# An antibody Fv at the surface of a DUF4911 protein

The target is a DUF4911 domain-containing protein from Actinomycetota: MPDRTTYEIVIRGRPSARLLRPLLDDFTFEHHDDGTTGLIGPVTDTAHLHGLLAHLASVNAEVISIAPLTDQSDHRPRSATP

The starting binder is an antibody Fv: VH: QVQLVQSGAEVKKPGSSVKVSCKASGYTSNIYSISWVRQAPGQGLEYLGIIYVYSGRTNYNEKFKGRVTITADKSTSTAYMELSSLRSEDTAVYYCARRILIKNSSDYGMEVWGQGTMVTVSS VL: DVVMTQSPLSLPVTLGQPASISCRSSQSLLDNLEITQLYWFQQRPGQSPRRLIYKVSNRDSGVPDRFSGSGSGTDFTLKISRVEAEDVGVYYCMQAVQYPYTFGQGTKLEIK

This is the structural model for those sequences.
Amino acid sequence: MPDRTTYEIVIRGRPSARLLRPLLDDFTFEHHDDGTTGLIGPVTDTAHLHGLLAHLASVNAEVISIAPLTDQSDHRPRSATP
Amino acid sequence: QVQLVQSGAEVKKPGSSVKVSCKASGYTSNIYSISWVRQAPGQGLEYLGIIYVYSGRTNYNEKFKGRVTITADKSTSTAYMELSSLRSEDTAVYYCARRILIKNSSDYGMEVWGQGTMVTVSS
Amino acid sequence: DVVMTQSPLSLPVTLGQPASISCRSSQSLLDNLEITQLYWFQQRPGQSPRRLIYKVSNRDSGVPDRFSGSGSGTDFTLKISRVEAEDVGVYYCMQAVQYPYTFGQGTKLEIK
């Protein structure tokens, strides 16, 4: 469905499910070699994204990066599309 | 219908390197990951590593001690696995397999497999 | 690494009869999201592996309903209610709770 954007949120460490529970139903956890964890899942709008980030902040999760993951079938750079 | 098509069989000498390609077709999203698994003749399956194509991030099985390198080219929908310092024990069929993130969360995948690439390492 | 142990390693079965394959892990496969990360693959002779079951009991698209998965914690089972000739091959369980993902040794199913 085109009304959602998949995001990758990278956090430091491997936090427990209890701390991340509000994200769990729709997000996939990917553990990385460098000791970070990728949280990948759908974000419906800006308010949803802010709510996720507020939750991560409330549990002292250190966010390293945030990026939308988009389907691209054209040649336009993703970073040039706000 | 998603397909993974791998490069052809290779015969290599010990100490050399091999690079196997895995091209995804029939897929309209770049939000996926490619895992690599090998199978020595008559043996079971052994996980080598993964690339998350959307980010370029990789994880490797430490057993291979830096001999494996996995890369991807989003523009061609192709992932590559390079194994260096080949030994006779590396003789195996090498498979790529894909996880499609838009399908379901918390499903760690390998629902689509390539046809396999036989790599023979002989002196 | 998580060790995955299958039994039996060789499973001769009469056509039409049930088959059962056990998979045991060296630690719980319940992940930090309370999801059990156990998968089953089938490899027919001369073919690539094919996923049958994801997350313990969910059949992939196109997998016949004679295949079922069950289990929890460290003990898992794949059952085939009535074995058909096309079921010949090697079956592997895999865990995806801890990297690297690891497979059982395989169970070779044959028609006797």

The site includes the target's strand from Thr28 to His32, the adjoining Asp33 and Asp34, a patch around Ala17, and a loop from Leu69 to Asp74. Numbering is sequential along each chain, rather than by an antibody scheme.

Every structure and outcome here is computed, and none is measured. Each variant is compared with the parent sequence, the best design up to that point, which changes only when a mutation is carried forward.

## CDR-H3 and CDR-L1

Heavy-chain Ile102 has no stable target contact. What does p.Ile102Leu do to affinity?

Prediction: It raises it, and the mutation is carried forward. Leucine also lacks a stable contact, but light-chain Glu34 now rests against target Ala17. The benefit may be indirect, through loop shape.

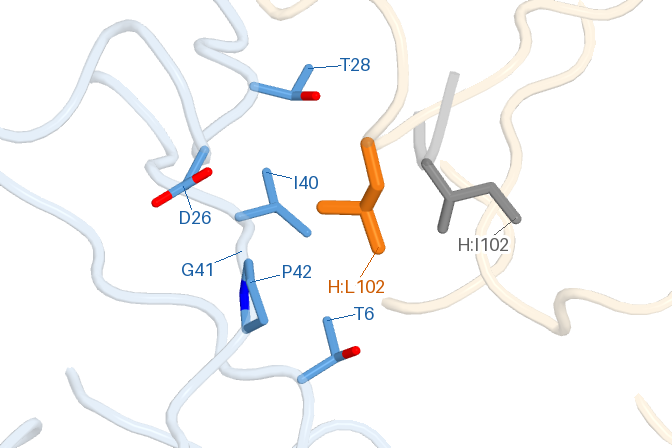
Heavy-chain p.Ile102Leu, with the old binder overlaid on the new pose, shows the old side chain in gray, the new in orange, and target residues including Thr6, Thr28 and Ile40 in blue. Here and below, any dashes link polar atoms that lie close in one sampled model; the text counts only contacts that most of the models share.

Light-chain Leu33 nestles against target Ala17, Leu24 and Phe29. Is the p.Leu33Phe variant a tighter or a looser binder than the parent sequence?

Prediction: Looser. Phenylalanine keeps target Ala17 and Phe29 but loses Leu24, and light-chain Glu34 leaves target Ala17. A rigid ring probably fits this hydrophobic patch less well than leucine.

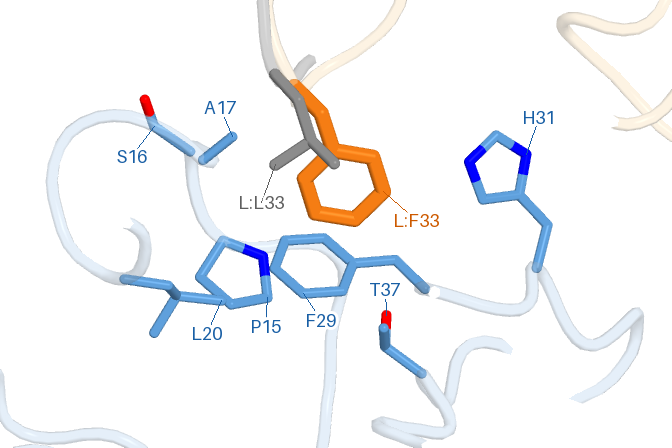
Light-chain p.Leu33Phe is shown with target Ala17, Leu20, Phe29 and His31.

## CDR-H2 and CDR-H3 along the strand

Heavy-chain Thr58 only grazes target Asp33. Does binding survive p.Thr58Gly intact?

Prediction: No, it weakens. Glycine still grazes that aspartate, but the pose shifts and heavy-chain Leu101 meets target Ile40. Added flexibility may unsettle CDR-H2.

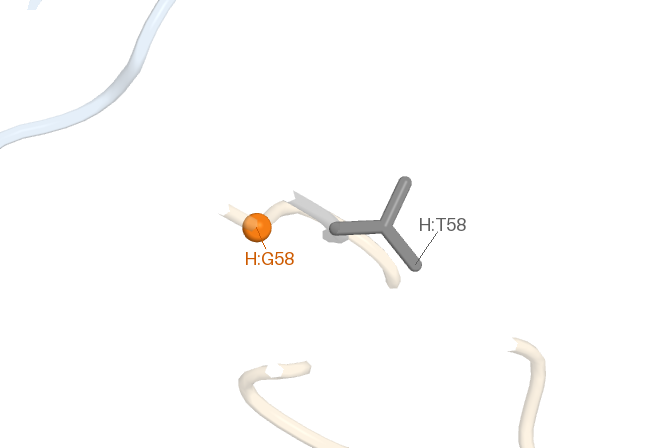
Heavy-chain p.Thr58Gly is shown with no target residue close enough to draw.

Heavy-chain Arg57 lies against target His32 and forms a salt bridge with target Asp34. In what direction, if any, would p.Arg57Lys move binding?

Prediction: It stays about where it is. Lysine preserves both interactions, suggesting that either long, positive side chain serves. In a shifted pose, heavy-chain Tyr52, Tyr54 and Leu102 gain contact with target His32, Glu8 and Thr6, respectively, while light-chain Glu34 leaves target Ala17.

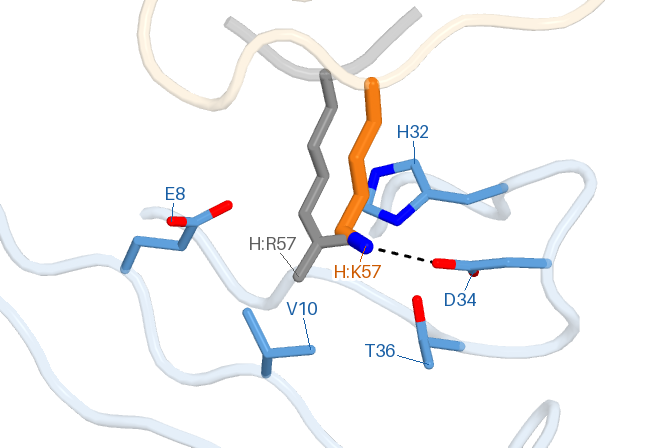
Heavy-chain p.Arg57Lys is shown with target Glu8, His32 and Asp34.

Heavy-chain Tyr108 covers target Phe29, Glu30 and His31, hydrogen-bonding to His31 and the Phe29 backbone. Would p.Tyr108Asn count as affinity-maturing?

Prediction: No, it erodes affinity. Asparagine holds no lasting contact, and light-chain Glu34 loses a salt bridge to target Arg21. The small amide probably cannot reach the strand.

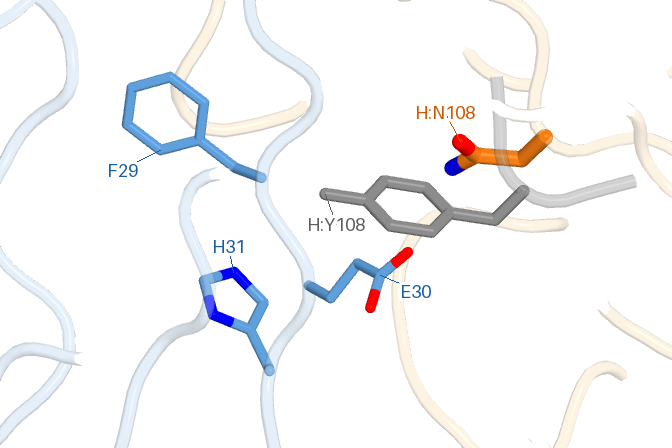
Heavy-chain p.Tyr108Asn is shown with target Phe29, Glu30 and His31.

Heavy-chain Arg57 engages target His32 and Asp34. What does p.Arg57His do to affinity?

Prediction: It lowers it. The variant cannot be placed reliably, so its contacts are unknown. Histidine, shorter and mostly uncharged, is plausibly a poorer partner for the aspartate.

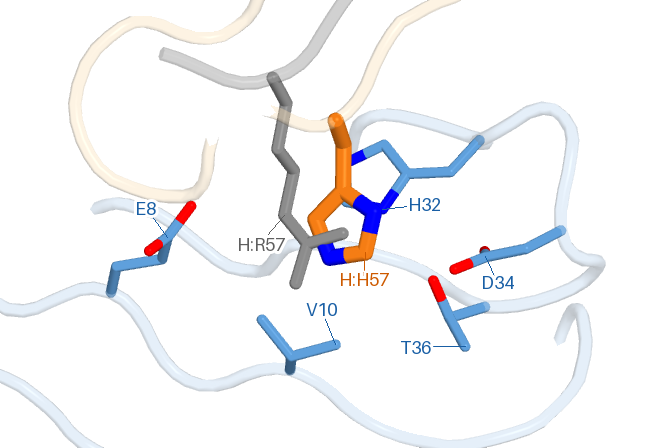
Heavy-chain p.Arg57His is shown with target His32, Asp34 and Thr36.

Heavy-chain Tyr54 leans on target Ile40 and Leu69. Does the p.Tyr54His variant bind more tightly or more loosely than the parent sequence?

Prediction: Neither; affinity roughly matches. Histidine keeps both contacts and adds a hydrogen bond to target Glu30, while light-chain Glu34 loses its salt bridge to target Arg21. A smaller aromatic ring appears sufficient.

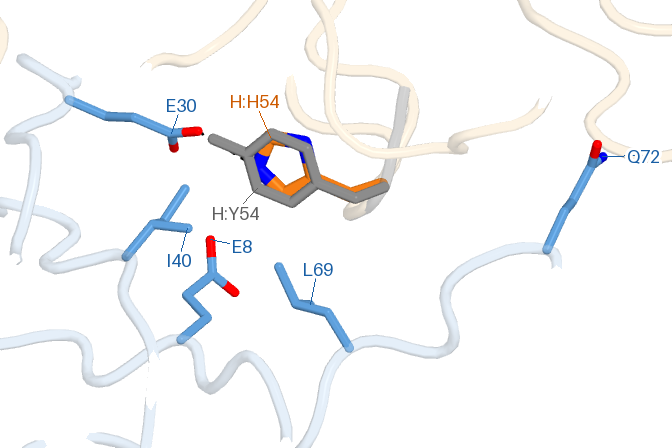
Heavy-chain p.Tyr54His is shown with target Glu30, Ile40 and Leu69.

## CDR-L3 and CDR-H1

Light-chain Ala96 makes no persistent target contact. Does binding survive p.Ala96Gly intact?

Prediction: Yes, and it improves, so the mutation is carried forward. Glycine makes no persistent contact either, yet target Asp71 gains hydrogen bonds from heavy-chain Ser29 and the heavy-chain Asn30 backbone, plus contact with heavy-chain Ile31. Heavy-chain Tyr108 releases target Phe29, and light-chain Glu34 releases target Ala17. Removing the methyl group may let the loops settle differently.

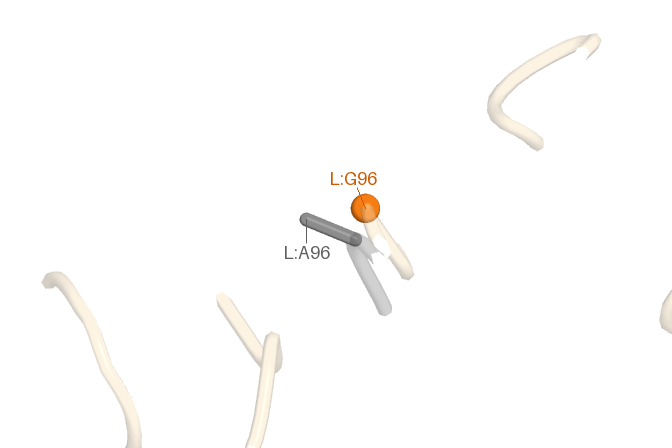
Light-chain p.Ala96Gly is shown with no target residue within drawing range.

Heavy-chain Thr28 just brushes target Ser73. Which way, if any, would p.Thr28Tyr move binding?

Prediction: Sharply downward. No dependable pose emerges, so contacts cannot explain the drop. The bulky ring may be hard to accommodate beside the target loop.

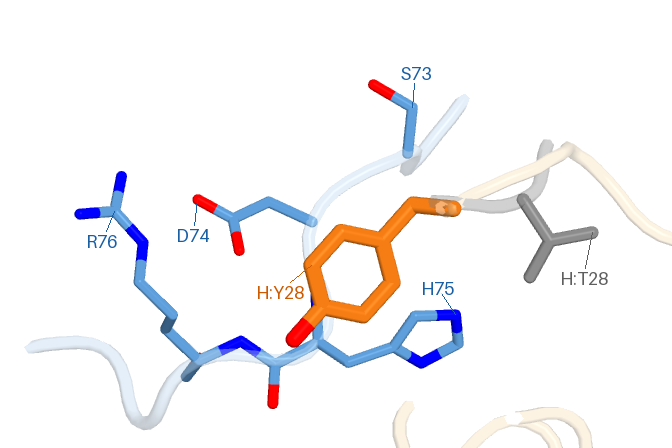
Heavy-chain p.Thr28Tyr, overlaid on the earlier design's pose, is shown with target Ser73, Asp74, His75 and Arg76.

Heavy-chain Asn30 hydrogen-bonds to the target Thr70 backbone and rests on target Asp71, which its own backbone also bonds. Would p.Asn30Ile mature affinity?

Prediction: No, it erodes affinity severely. The pose shifts, and isoleucine touches only target Thr70. Heavy-chain Ile31 leaves target Asp71, and heavy-chain Tyr52 and Leu101 lose hydrogen bonds to the strand, although heavy-chain Tyr108 regains one. Branching right beside the backbone may distort CDR-H1.

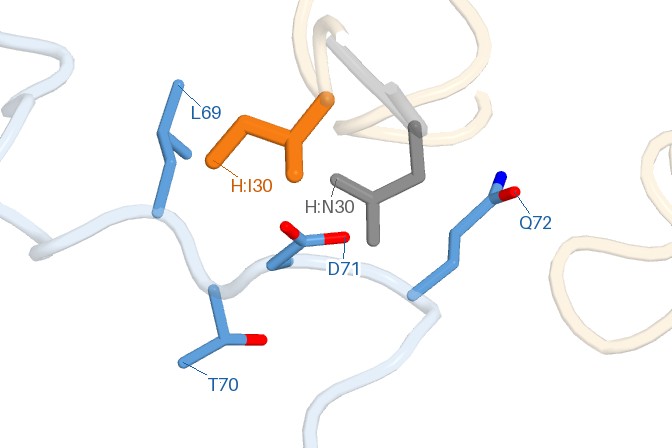
Heavy-chain p.Asn30Ile is shown with target Leu69, Thr70, Asp71 and Gln72.

Heavy-chain Tyr27 has only glancing contact with target Ser73 and His75. What does p.Tyr27Leu do to affinity?

Prediction: It lowers it greatly. Leucine has no stable contact. Heavy-chain Asn30, Tyr52 and Arg57 lose hydrogen bonds to target Asp71, Glu30 and His32, respectively, though heavy-chain Tyr54 gains one to target Glu30. Such scattered losses suggest that the tyrosine supports loop structure.

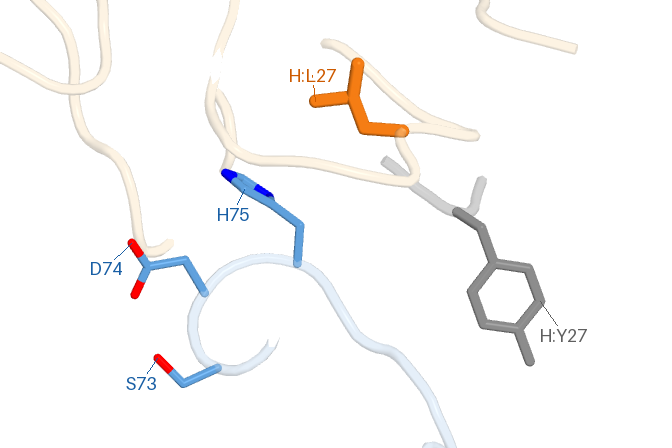
Heavy-chain p.Tyr27Leu is shown with target Ser73, Asp74 and His75.

Heavy-chain Ser33 does not consistently touch the target. Relative to the parent sequence, is the p.Ser33Val variant tighter or looser?

Prediction: Tighter, and the mutation is carried forward. Valine has no consistent contact either, and heavy-chain Tyr54 leaves target Ile40. The contacts do not explain the gain; better packing within the antibody is one possibility.

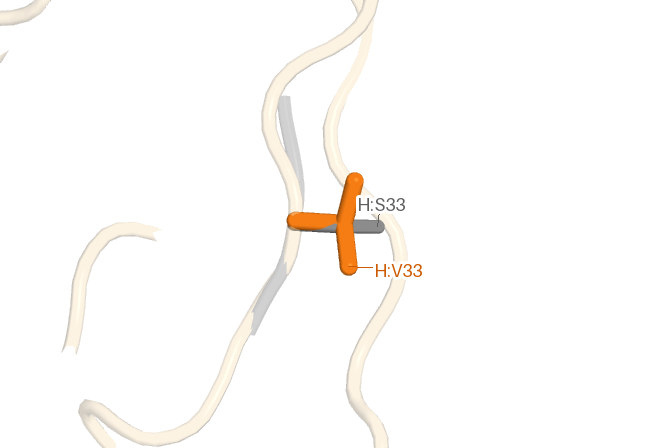
Heavy-chain p.Ser33Val is shown with no target residue near enough to include.

Heavy-chain Ser29 hydrogen-bonds to target Asp71. Does binding come through p.Ser29His intact?

Prediction: No, it weakens. Histidine merely skims target Asp74. Heavy-chain Asn30 rearranges its bonding to target Asp71 and loses a bond to the target Gln72 backbone, while heavy-chain Ile31 leaves target Asp71. A small hydroxyl probably suits that carboxylate better than a ring does.

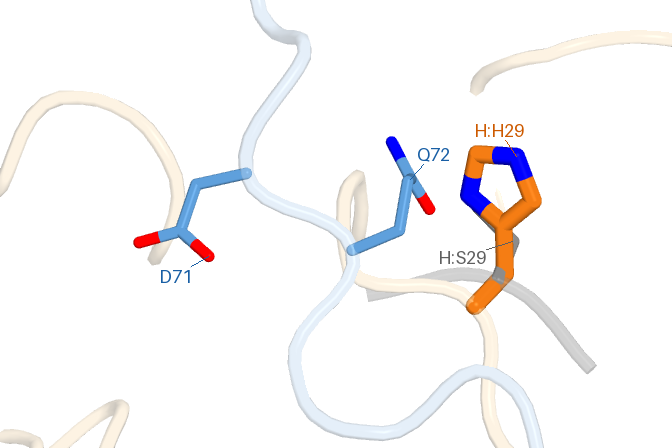
Heavy-chain p.Ser29His is shown with target Asp71 and Gln72.

## Heavy-chain contacts across the strands and loops

Heavy-chain Tyr54 now rests on target Leu69 alone. In what direction, if any, would p.Tyr54Lys move binding?

Prediction: Steeply downward. The pose is too uncertain to assign contacts. Since histidine is tolerated here, this surface seems to prefer a flat ring to a flexible, charged chain.

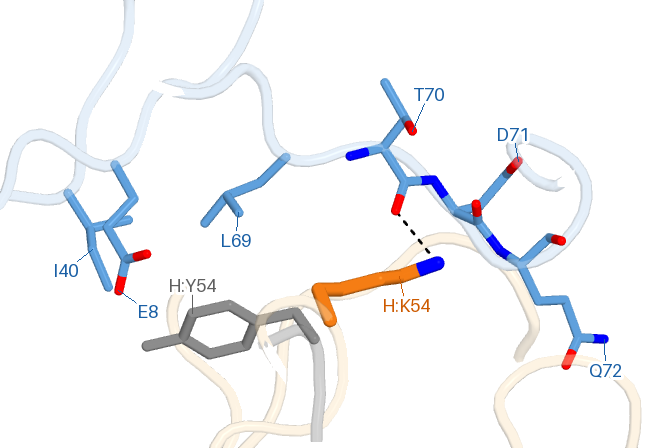
Heavy-chain p.Tyr54Lys is shown with target Glu8, Ile40 and Leu69.

Heavy-chain Arg57 now hydrogen-bonds to target His32 as well as lying against it, and still pairs with target Asp34. Would p.Arg57Ser be an affinity-maturing mutation?

Prediction: No, it erodes affinity heavily. Serine sustains none of these interactions. New contacts from heavy-chain Ile31 to target Thr6 and heavy-chain Tyr54 to target Glu8 do not compensate. Alongside the lysine and histidine variants, this points to a need for reach and positive charge.

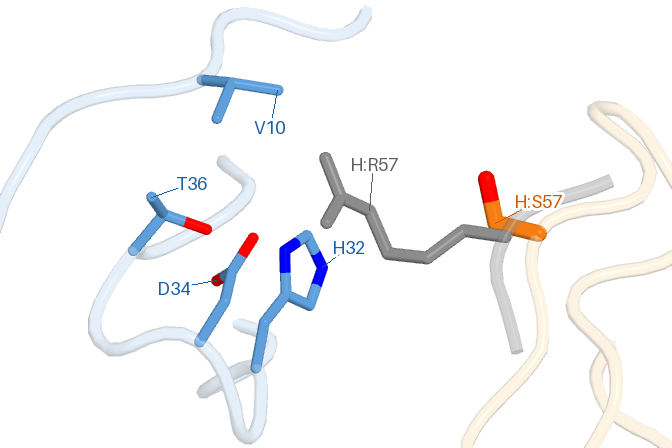
Heavy-chain p.Arg57Ser is shown with target Val10, His32, Asp34 and Thr36.

Heavy-chain Leu101 presses against target Glu30, and its backbone hydrogen-bonds to target Thr28. What does p.Leu101Thr do to affinity?

Prediction: It lowers it. Threonine keeps neither interaction. Despite some new contacts elsewhere, heavy-chain Tyr52 loses its bond to target Glu30, and heavy-chain Lys103 stops leaning on target Phe27. Leucine's longer, nonpolar side chain may seat CDR-H3 against the strand.

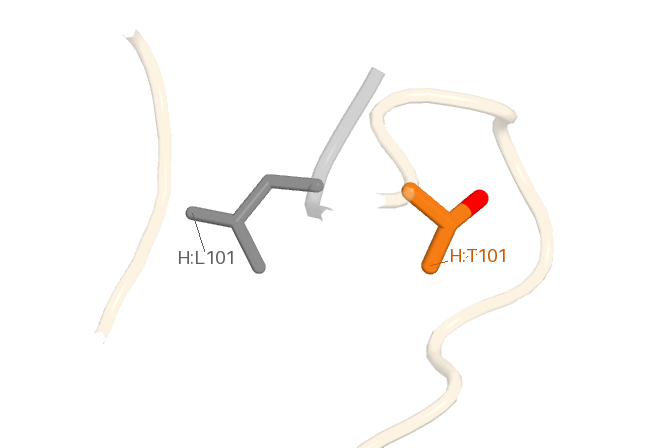
Heavy-chain p.Leu101Thr is shown with the old binder overlaid on the new pose and no target residue close enough to draw.

Heavy-chain Asn30 now hydrogen-bonds with target Thr70, Asp71 and Gln72, lying against the latter two. Is the p.Asn30Leu variant tighter or looser than the parent sequence?

Prediction: Neither; affinity is about the same. Leucine retains the backbone bond to target Asp71 and contact with target Gln72, while light-chain Glu34 replaces light-chain Leu33 against target Ala17. The amide appears dispensable. Leucine branches farther from the backbone than isoleucine, which may explain their different outcomes, although their parent sequences also differ.

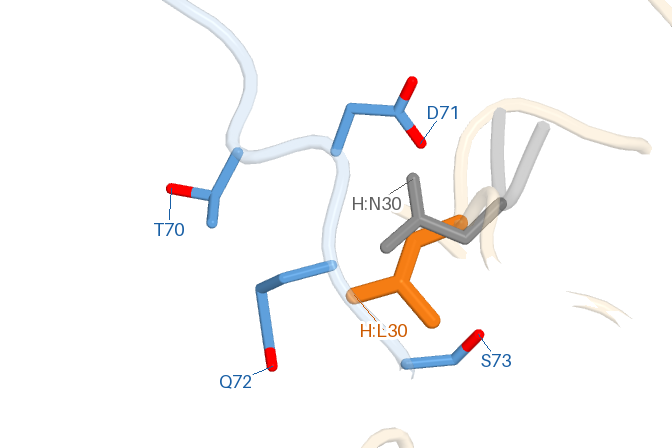
Heavy-chain p.Asn30Leu is shown with target Thr70, Asp71, Gln72 and Ser73.

## The whole interface

The best design combines heavy-chain p.Ser33Val and p.Ile102Leu with light-chain p.Ala96Gly: VH: QVQLVQSGAEVKKPGSSVKVSCKASGYTSNIYVISWVRQAPGQGLEYLGIIYVYSGRTNYNEKFKGRVTITADKSTSTAYMELSSLRSEDTAVYYCARRILLKNSSDYGMEVWGQGTMVTVSS VL: DVVMTQSPLSLPVTLGQPASISCRSSQSLLDNLEITQLYWFQQRPGQSPRRLIYKVSNRDSGVPDRFSGSGSGTDFTLKISRVEAEDVGVYYCMQGVQYPYTFGQGTKLEIK

It is predicted to bind far better than the start, with moderate confidence in the interface. None of the mutated residues has a stable target contact when introduced, although heavy-chain Leu102 touches target Thr6 and Asp71 in the final model.

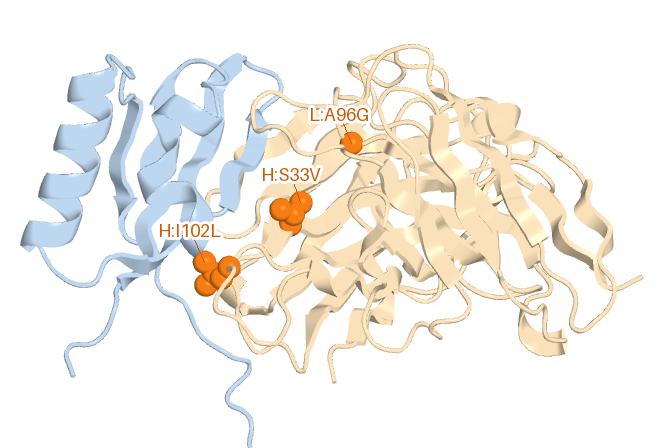
The final complex shows the target in pale blue, the binder in pale orange, and side chains that differ from the start as orange spheres.

Around the target's strands, the predictions favor a long, positive side chain at heavy-chain 57 for target His32 and Asp34, leucine over threonine at heavy-chain 101, and tyrosine over asparagine at heavy-chain 108, though that tyrosine has no stable contact in the final model. They also favor a ring at heavy-chain 54 against target Leu69, and leucine over phenylalanine at light-chain 33 beside target Ala17 and Phe29. Heavy-chain Tyr52 and Arg99 engage target Glu30, and light-chain Asn32 bonds to the backbone around target Pro15, but these positions are untested.

At the target's Asp71 loop, the predictions favor serine at heavy-chain 29 and a backbone hydrogen bond from heavy-chain 30, which asparagine or leucine preserves. The modelled gains come from modest changes that probably adjust loop shape. Mutations to avoid include shortening and neutralizing heavy-chain 57, and placing leucine at heavy-chain 27, tyrosine at 28, isoleucine at 30, lysine at 54 or glycine at 58.